# Side-chain replacements in a minibinder against a CHAP domain-containing protein

The target is a CHAP domain-containing protein from Actinomycetes, possibly represented here by a single domain.

Target sequence: MQVASPGDGTAQGAIEWFQARIGDTSYQGLCEKAVENAWGTTGVWPSAIAHWKGAVRAGKAHTDGSTPPKGAFVYWDISRYGHVGIADGKGGFYATSVNGAIGHANSLSYFDNYLGWSDPQVPAS

The binder has 72 residues and starts as: LTDEQKQEVAETVAYMAGQVDPSLSKAEQQRIMLKAAEMIVELVLPDTVKDPAERQEYRDYFAELIRARYNQ

Computed backbone of the complex, before any changes:
Amino acid sequence: MQVASPGDGTAQGAIEWFQARIGDTSYQGLCEKAVENAWGTTGVWPSAIAHWKGAVRAGKAHTDGSTPPKGAFVYWDISRYGHVGIADGKGGFYATSVNGAIGHANSLSYFDNYLGWSDPQVPAS
Amino acid sequence: LTDEQKQEVAETVAYMAGQVDPSLSKAEQQRIMLKAAEMIVELVLPDTVKDPAERQEYRDYFAELIRARYNQ
């Protein structure tokens, strides 16, 4: 097990944040909040689709079919508010709504209408 | 706005409110919600609402509902 601090602003910390919460139902309907908390931020984006649009506008979105690196945001157009997760770096992801809770899926095709991935947008200075 | 558009805004306000920390002051919750609504209008809405005047109607209605929610 690789040691990192959940929510510490690193890709590994984001992964461990989700791993510690597999089965947690309190984030259902709050997918954007979950991915932001995993990266150690709060209240940046009002929804997954707003986050995706912001990434596109900032030139950080990738729609070329490439494998998302570990910790990248991955997005789907599957609800009015979109859906978002954290890439595991191996073609899968962590997100809410995986069997009704925070979970891990081995393929981005677990959800329909995959949009792409973005570089992490953790505030930096 | 039509009745359907107003219902869509009301549902979006409810969705966003569920993500805001309820222990914050009403003023802080309102500020966060107004910022969130501006992001929806600026980033999301242009894909489906092309008319800037109609987008302004959405902005005004978002603000109306958010202010009503937190000004108690």

The target site centres on a loop bearing Trp45 and Pro46. Neighbouring loops supply Leu30, Arg80 and Tyr81, and a helix presents Ile49, Ala50, Lys53 and Arg57. The binder faces this surface with its first two helices.

All structures and effects on binding described here come from computation, with none measured experimentally. Each round makes replacements in the baseline, the best binder so far.

## Round 1: E11W/I40L/E42Q

E11W/I40L/E42Q scores far below the starting design. In the baseline, binder Glu11 in helix 1 forms a salt bridge with target Arg80, while Ile40 and Glu42 in helix 2 respectively rest on target Pro46 and graze Arg57. The variant has no reliable placement, so loss of the charge pair is only a possible cause.

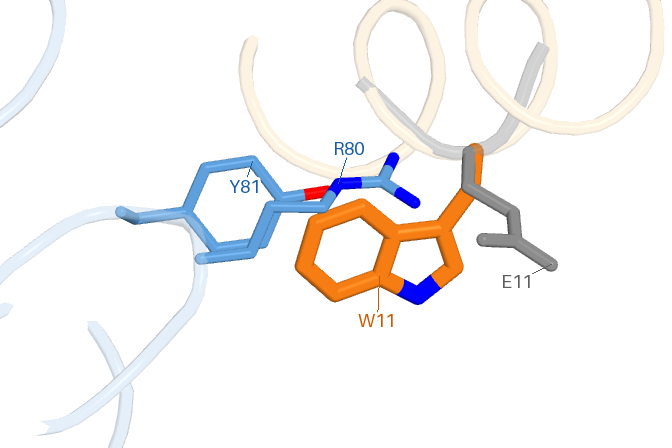
E11W overlaid on the baseline pose near target Arg80 and Tyr81, with the old side chain gray, the new one orange and target residues blue. Each close-up shows one of several predicted models, with close polar atoms joined by dashes; the text counts only contacts that most of the models share.

## Round 2: E8D/E11K/Y15L

With E8D/E11K/Y15L, the modelled interaction gets weaker. Binder Glu8 only brushes target Arg80, but Glu11 pairs with it, and Tyr15 lies against target Tyr81. The new contacts are uncertain; lysine may repel the arginine, and leucine lacks tyrosine's broad aromatic face.

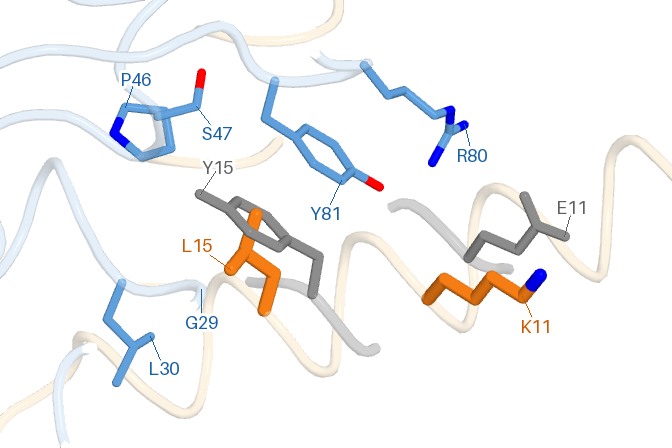
Y15L and E11K near target Leu30, Arg80 and Tyr81.

## Round 3: E42D/L43Q

E42D/L43Q is much less likely to bind, by the model. Binder Leu43 sits against target Trp45 and Arg57, whereas Glu42 is peripheral. No dependable complex emerges, perhaps because polar glutamine covers the tryptophan ring poorly.

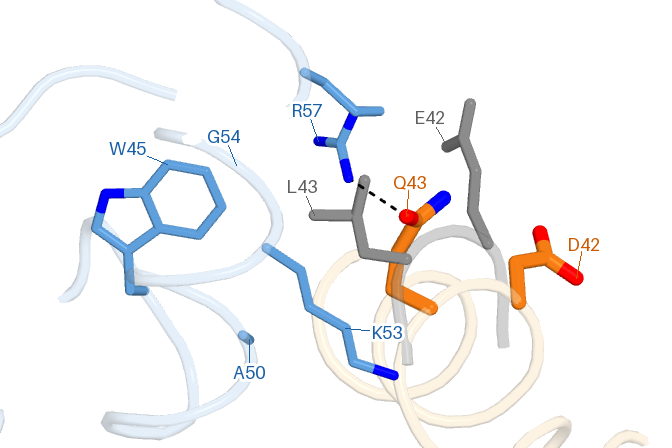
L43Q and E42D beside target Trp45 and Arg57.

## Round 4: E42R/D47W

The pair E42R/D47W scores below the baseline. Tryptophan cannot keep the salt bridge from binder Asp47 to target Lys53, and the new arginine brings positive charge near target Arg57. Both plausibly suit this basic helix poorly, although the variant's position is unresolved.

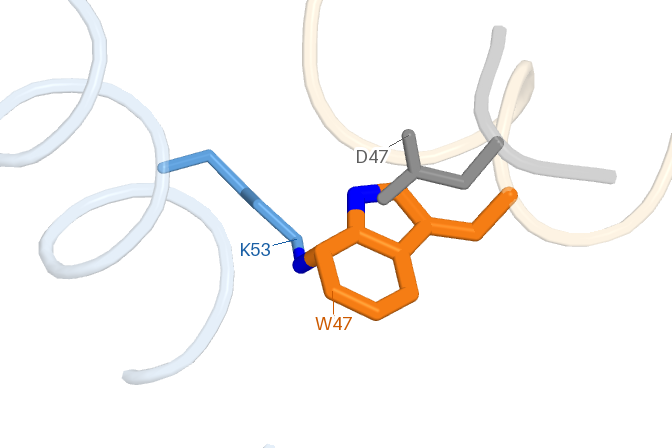
D47W beside target Lys53.

## Round 5: E11D/Y15D/L43N

The modelled interaction gets much weaker with E11D/Y15D/L43N. Binder position 11 stays acidic, but Tyr15 and Leu43, which cover target Tyr81 and Trp45, become short and polar. Lost nonpolar packing is a reasonable inference, with no trustworthy structure to confirm it.

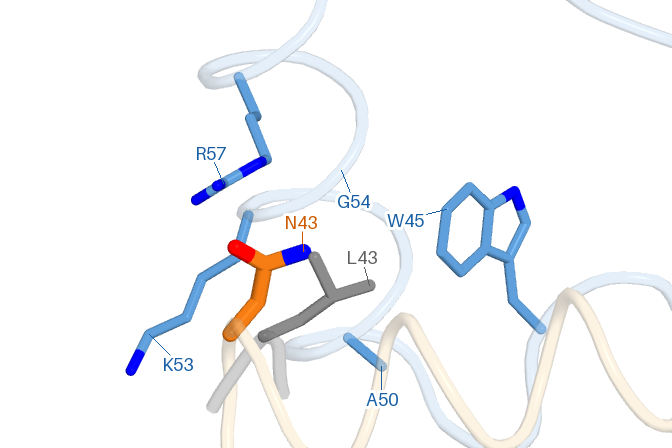
L43N near target Trp45, Ala50 and Arg57.

## Round 6: E11D/A36L/M39F

E11D/A36L/M39F scores above the starting design and becomes the baseline. Binder Asp11 keeps the salt bridge to target Arg80 and adds a backbone hydrogen bond to Tyr81. In helix 2, Leu36 reaches target Trp45 as well as Pro46, which alanine already met. Binder Phe39 retains methionine's contacts with both and extends to target Pro123.

Elsewhere, the backbone of binder Gly18 gains a hydrogen bond to target Lys33. Fuller coverage of the nonpolar loop may explain the gain, but the replacements are not tested separately.

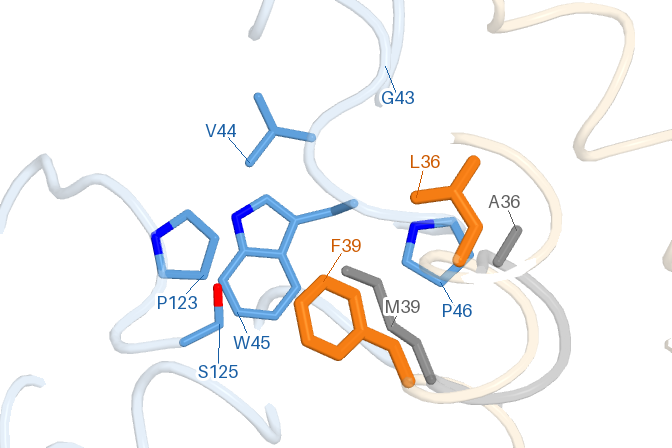
M39F and A36L near target Trp45, Pro46 and Pro123.

## Round 7: Y15L/M16N/K35E

By the model, Y15L/M16N/K35E makes binding much less likely. Binder Tyr15 now lies against target Ser47 and Tyr81, Met16 against Pro46, and Lys35 just within reach of Ser125. The variant cannot be placed reliably, possibly because leucine and asparagine offer less packing surface along helix 1.

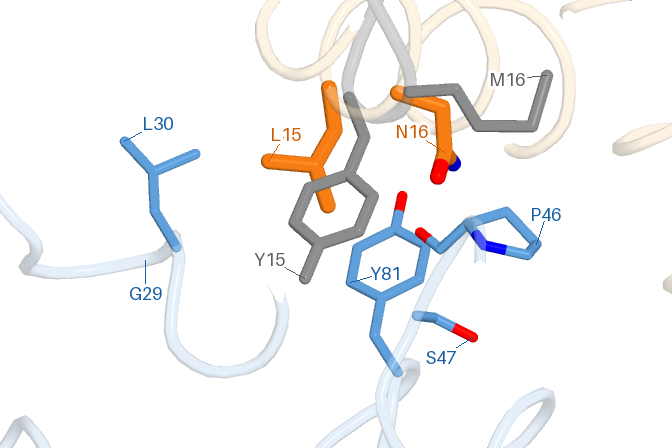
Y15L and M16N near target Pro46, Ser47 and Tyr81.

## Round 8: K35P/I40N

K35P/I40N weakens the modelled interaction. Binder Pro35 loses lysine's faint contact with target Ser125, and Asn40 only skims target Pro46, where isoleucine was packed. Reduced nonpolar contact may be responsible, and proline may also distort helix 2.

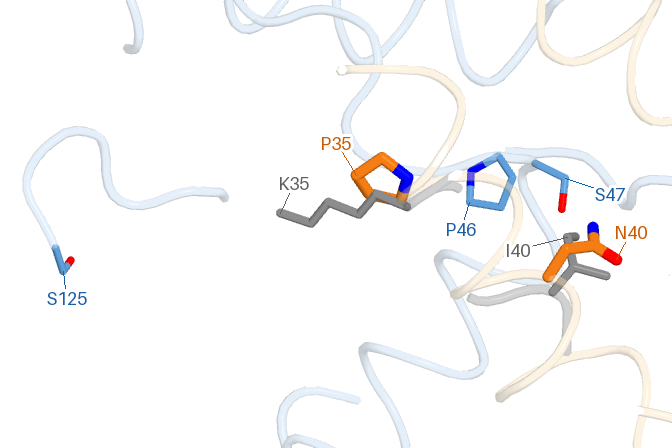
I40N and K35P near target Pro46, Ser47 and Ser125.

## Round 9: E8A/L36T/I40T

The E8A/L36T/I40T variant scores far below the baseline. Binder Glu8 is marginal to the interface, but Leu36 covers target Trp45 and Pro46, and Ile40 also meets that proline. Threonine is smaller, more polar and less favourable in helices, which could explain why no clear binding mode appears.

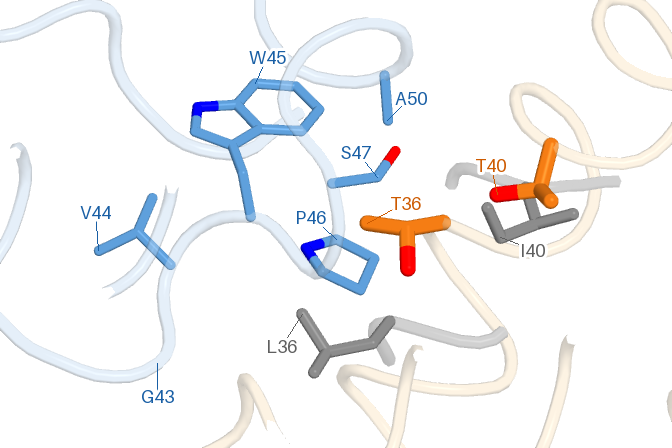
L36T and I40T beside target Trp45 and Pro46.

## Round 10: E8Q/E42K/L43Y

After E8Q/E42K/L43Y, the modelled interaction is much weaker. All three original residues touch the target only lightly in this baseline, and the new arrangement is uncertain, so contacts explain little. Tyrosine might crowd the target helix near Gly54, or lysine might repel target Arg57.

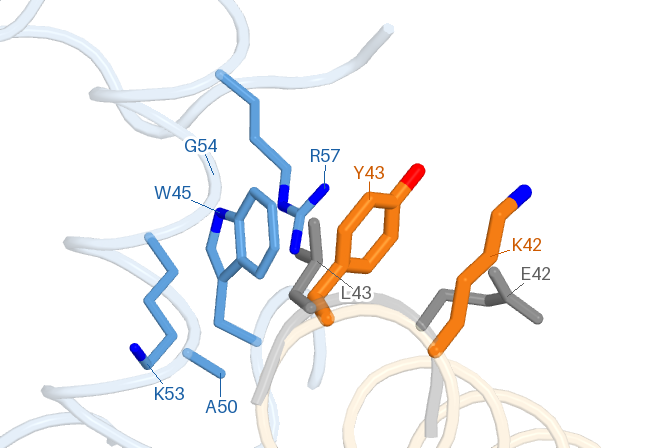
L43Y and E42K near target Trp45, Gly54 and Arg57.

## Round 11: Y15V/Q19V/D21H

Y15V/Q19V/D21H is far less likely to bind, according to the model. Binder Gln19 lies against target Leu30 and Lys33 and hydrogen-bonds to the backbone of Lys33 and Pro46, while Asp21, in a binder loop, grazes target Thr42. No firm pose is available, but valine can reproduce neither glutamine's side-chain bonds nor the reach of binder Tyr15.

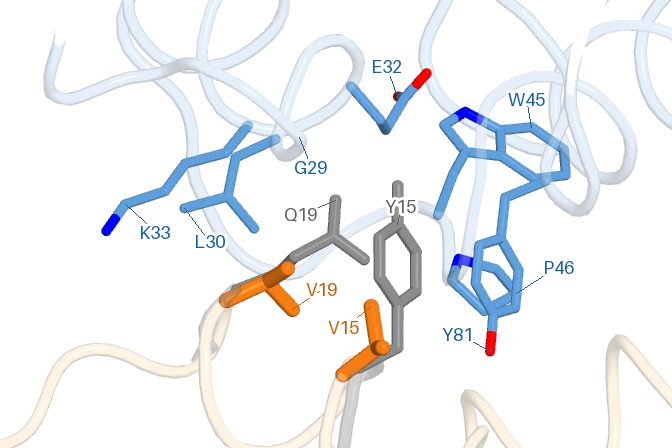
Q19V and Y15V overlaid on the baseline pose near target Leu30, Lys33, Pro46 and Tyr81.

## Round 12: Y15W/F39Y

Y15W/F39Y scores far below the baseline. Both binder positions stay aromatic, yet the complex becomes ill-defined. Tryptophan may fit poorly against target Ser47 and Tyr81, or the added hydroxyl at 39 may be awkward among target Trp45, Pro46 and Pro123.

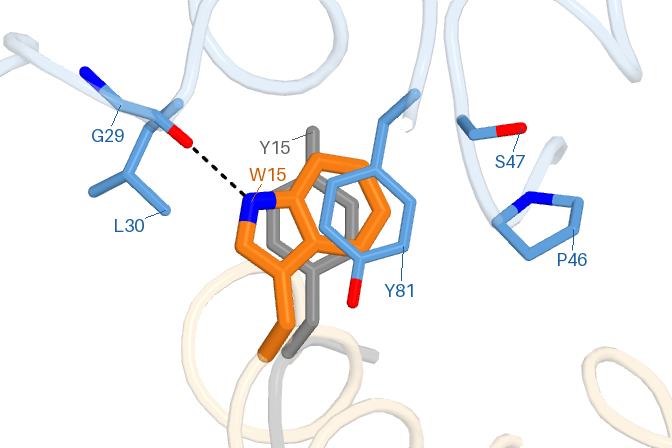
Y15W near target Leu30, Ser47 and Tyr81.

## Round 13: T12L/Y15E/M16R

T12L/Y15E/M16R greatly weakens the modelled interaction. Binder Thr12 only brushes target Arg80 and Tyr81, whereas Tyr15 and Met16 cover the rings of target Tyr81 and Pro46. Burying charges there is probably costly, though the new geometry is unknown.

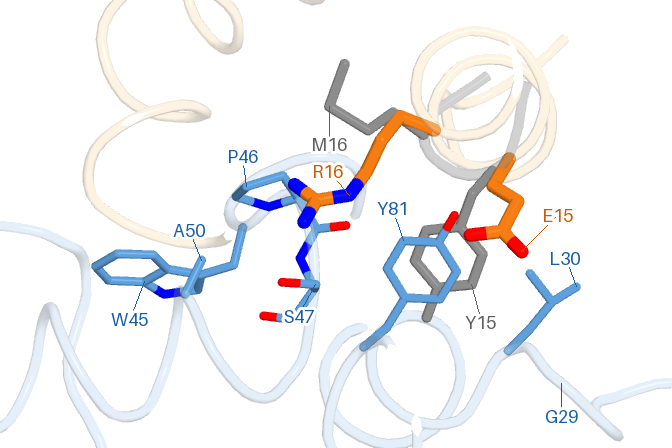
Y15E and M16R overlaid on the baseline pose near target Pro46 and Tyr81.

## Round 14: G18A/F39Q

G18A/F39Q scores far above the baseline, and both replacements are carried forward. Binder Gln39 still lies along target Trp45 and Pro46, trading the Pro123 contact for a hydrogen bond to Ser125. Its methylene groups and polar tip appear to suit this edge of the nonpolar patch.

Binder Ala18 keeps the backbone bond to target Lys33 and may steady helix 1 better than glycine, while binder Tyr15 gains contact with target Leu30. Either replacement, or both, could account for the improvement.

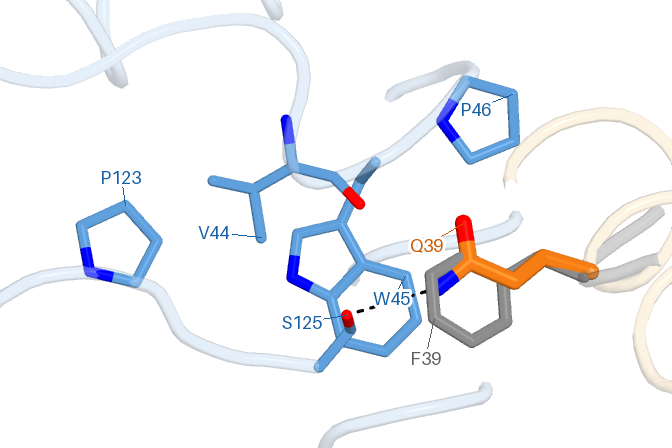
F39Q near target Trp45, Pro46, Pro123 and Ser125.

## Round 15: D11P/I32R

Binding becomes much less likely in the model with D11P/I32R. Proline removes the acid that pairs with target Arg80 and may bend helix 1. Arginine puts a long, charged chain where binder Ile32 meets target Gly43. Without a credible pose, neither can be singled out.

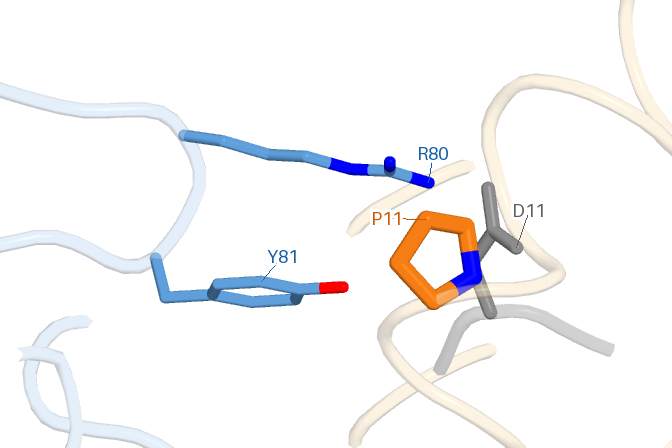
D11P overlaid on the baseline pose near target Arg80 and Tyr81.

## Round 16: Y15A/Q19Y/Q39R

The combination Y15A/Q19Y/Q39R scores far below the baseline. Binder Ala15 loses tyrosine's contacts with target Leu30, Ser47 and Tyr81. Binder Tyr19 still packs against the target but lacks glutamine's bonds to the Lys33 and Pro46 backbone, and the salt bridge from binder Asp11 disappears.

Binder Arg39 stays on the central loop, hydrogen-bonding to the backbone of target Val44 instead of to Ser125. The losses along helix 1 seem to outweigh any new contacts.

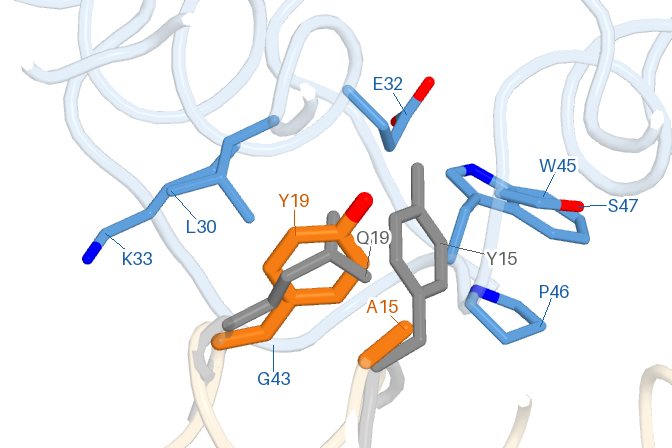
Q19Y and Y15A near target Leu30, Lys33, Pro46 and Ser47.

## Round 17: E8W/K35R/T48E

With E8W/K35R/T48E, the modelled interaction gets stronger, and all three are kept. Where lysine only grazed target Ser125, binder Arg35 hydrogen-bonds to the backbone of target Gly43 and Val44, a role well suited to its guanidinium group. Binder Trp8 gives up a backbone bond to target Arg80, and position 48 has no persistent contact before or after.

Binder Thr12 gains packing and hydrogen bonds with target Tyr81, while Ile32 leaves target Gly43. The new bonds plausibly drive the gain, although no replacement is isolated.

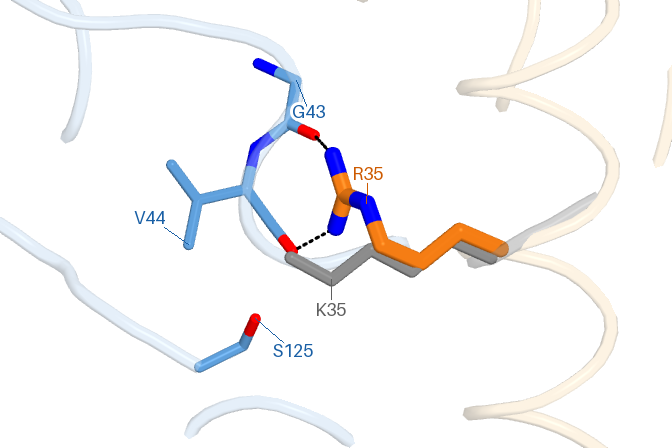
K35R near target Gly43, Val44 and Ser125.

## The design carrying E8W/E11D/G18A/K35R/A36L/M39Q/T48E

The round 17 design is the best overall, scoring far above the start with a confidently predicted interface.

Final sequence: LTDEQKQWVADTVAYMAAQVDPSLSKAEQQRIMLRLAEQIVELVLPDEVKDPAERQEYRDYFAELIRARYNQ

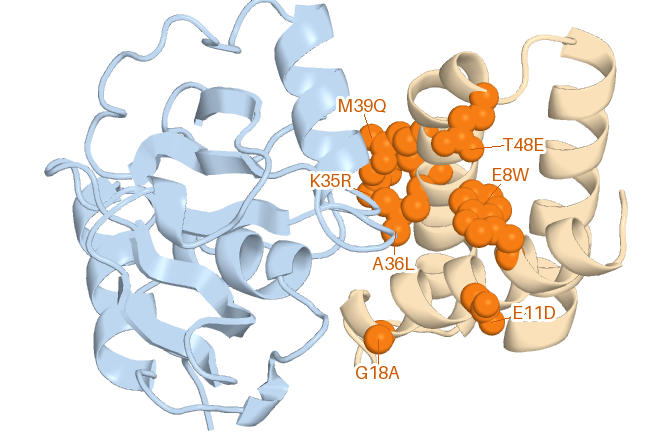
The final complex, with the target pale blue, the binder pale orange and side chains that differ from the start as orange spheres.

## What the target wants from a binder

The predictions favour nonpolar cover for target Trp45 and Pro46, supplied by binder Met16, Leu36, Ile40 and Leu43, with binder Val44 against target Ile49 and Ala50. They also favour tyrosine at binder position 15, spanning target Leu30, Ser47 and Tyr81. Every variant that replaces it scores lower, though always alongside other changes.

Around this core, the favoured binder has hydrogen-bonding side chains: Gln19 and Arg35 for the target backbone, Thr12 for target Tyr81, and Gln39 for target Ser125. Acids at binder positions 11 and 47 complement target Arg80 and Lys53.

As far as grouped replacements can show, the predictions disfavour removing those acids, putting small polar or charged residues in the core, and introducing helical prolines. Bulkier aromatics at binder positions 15, 19 and 43 also appear best avoided.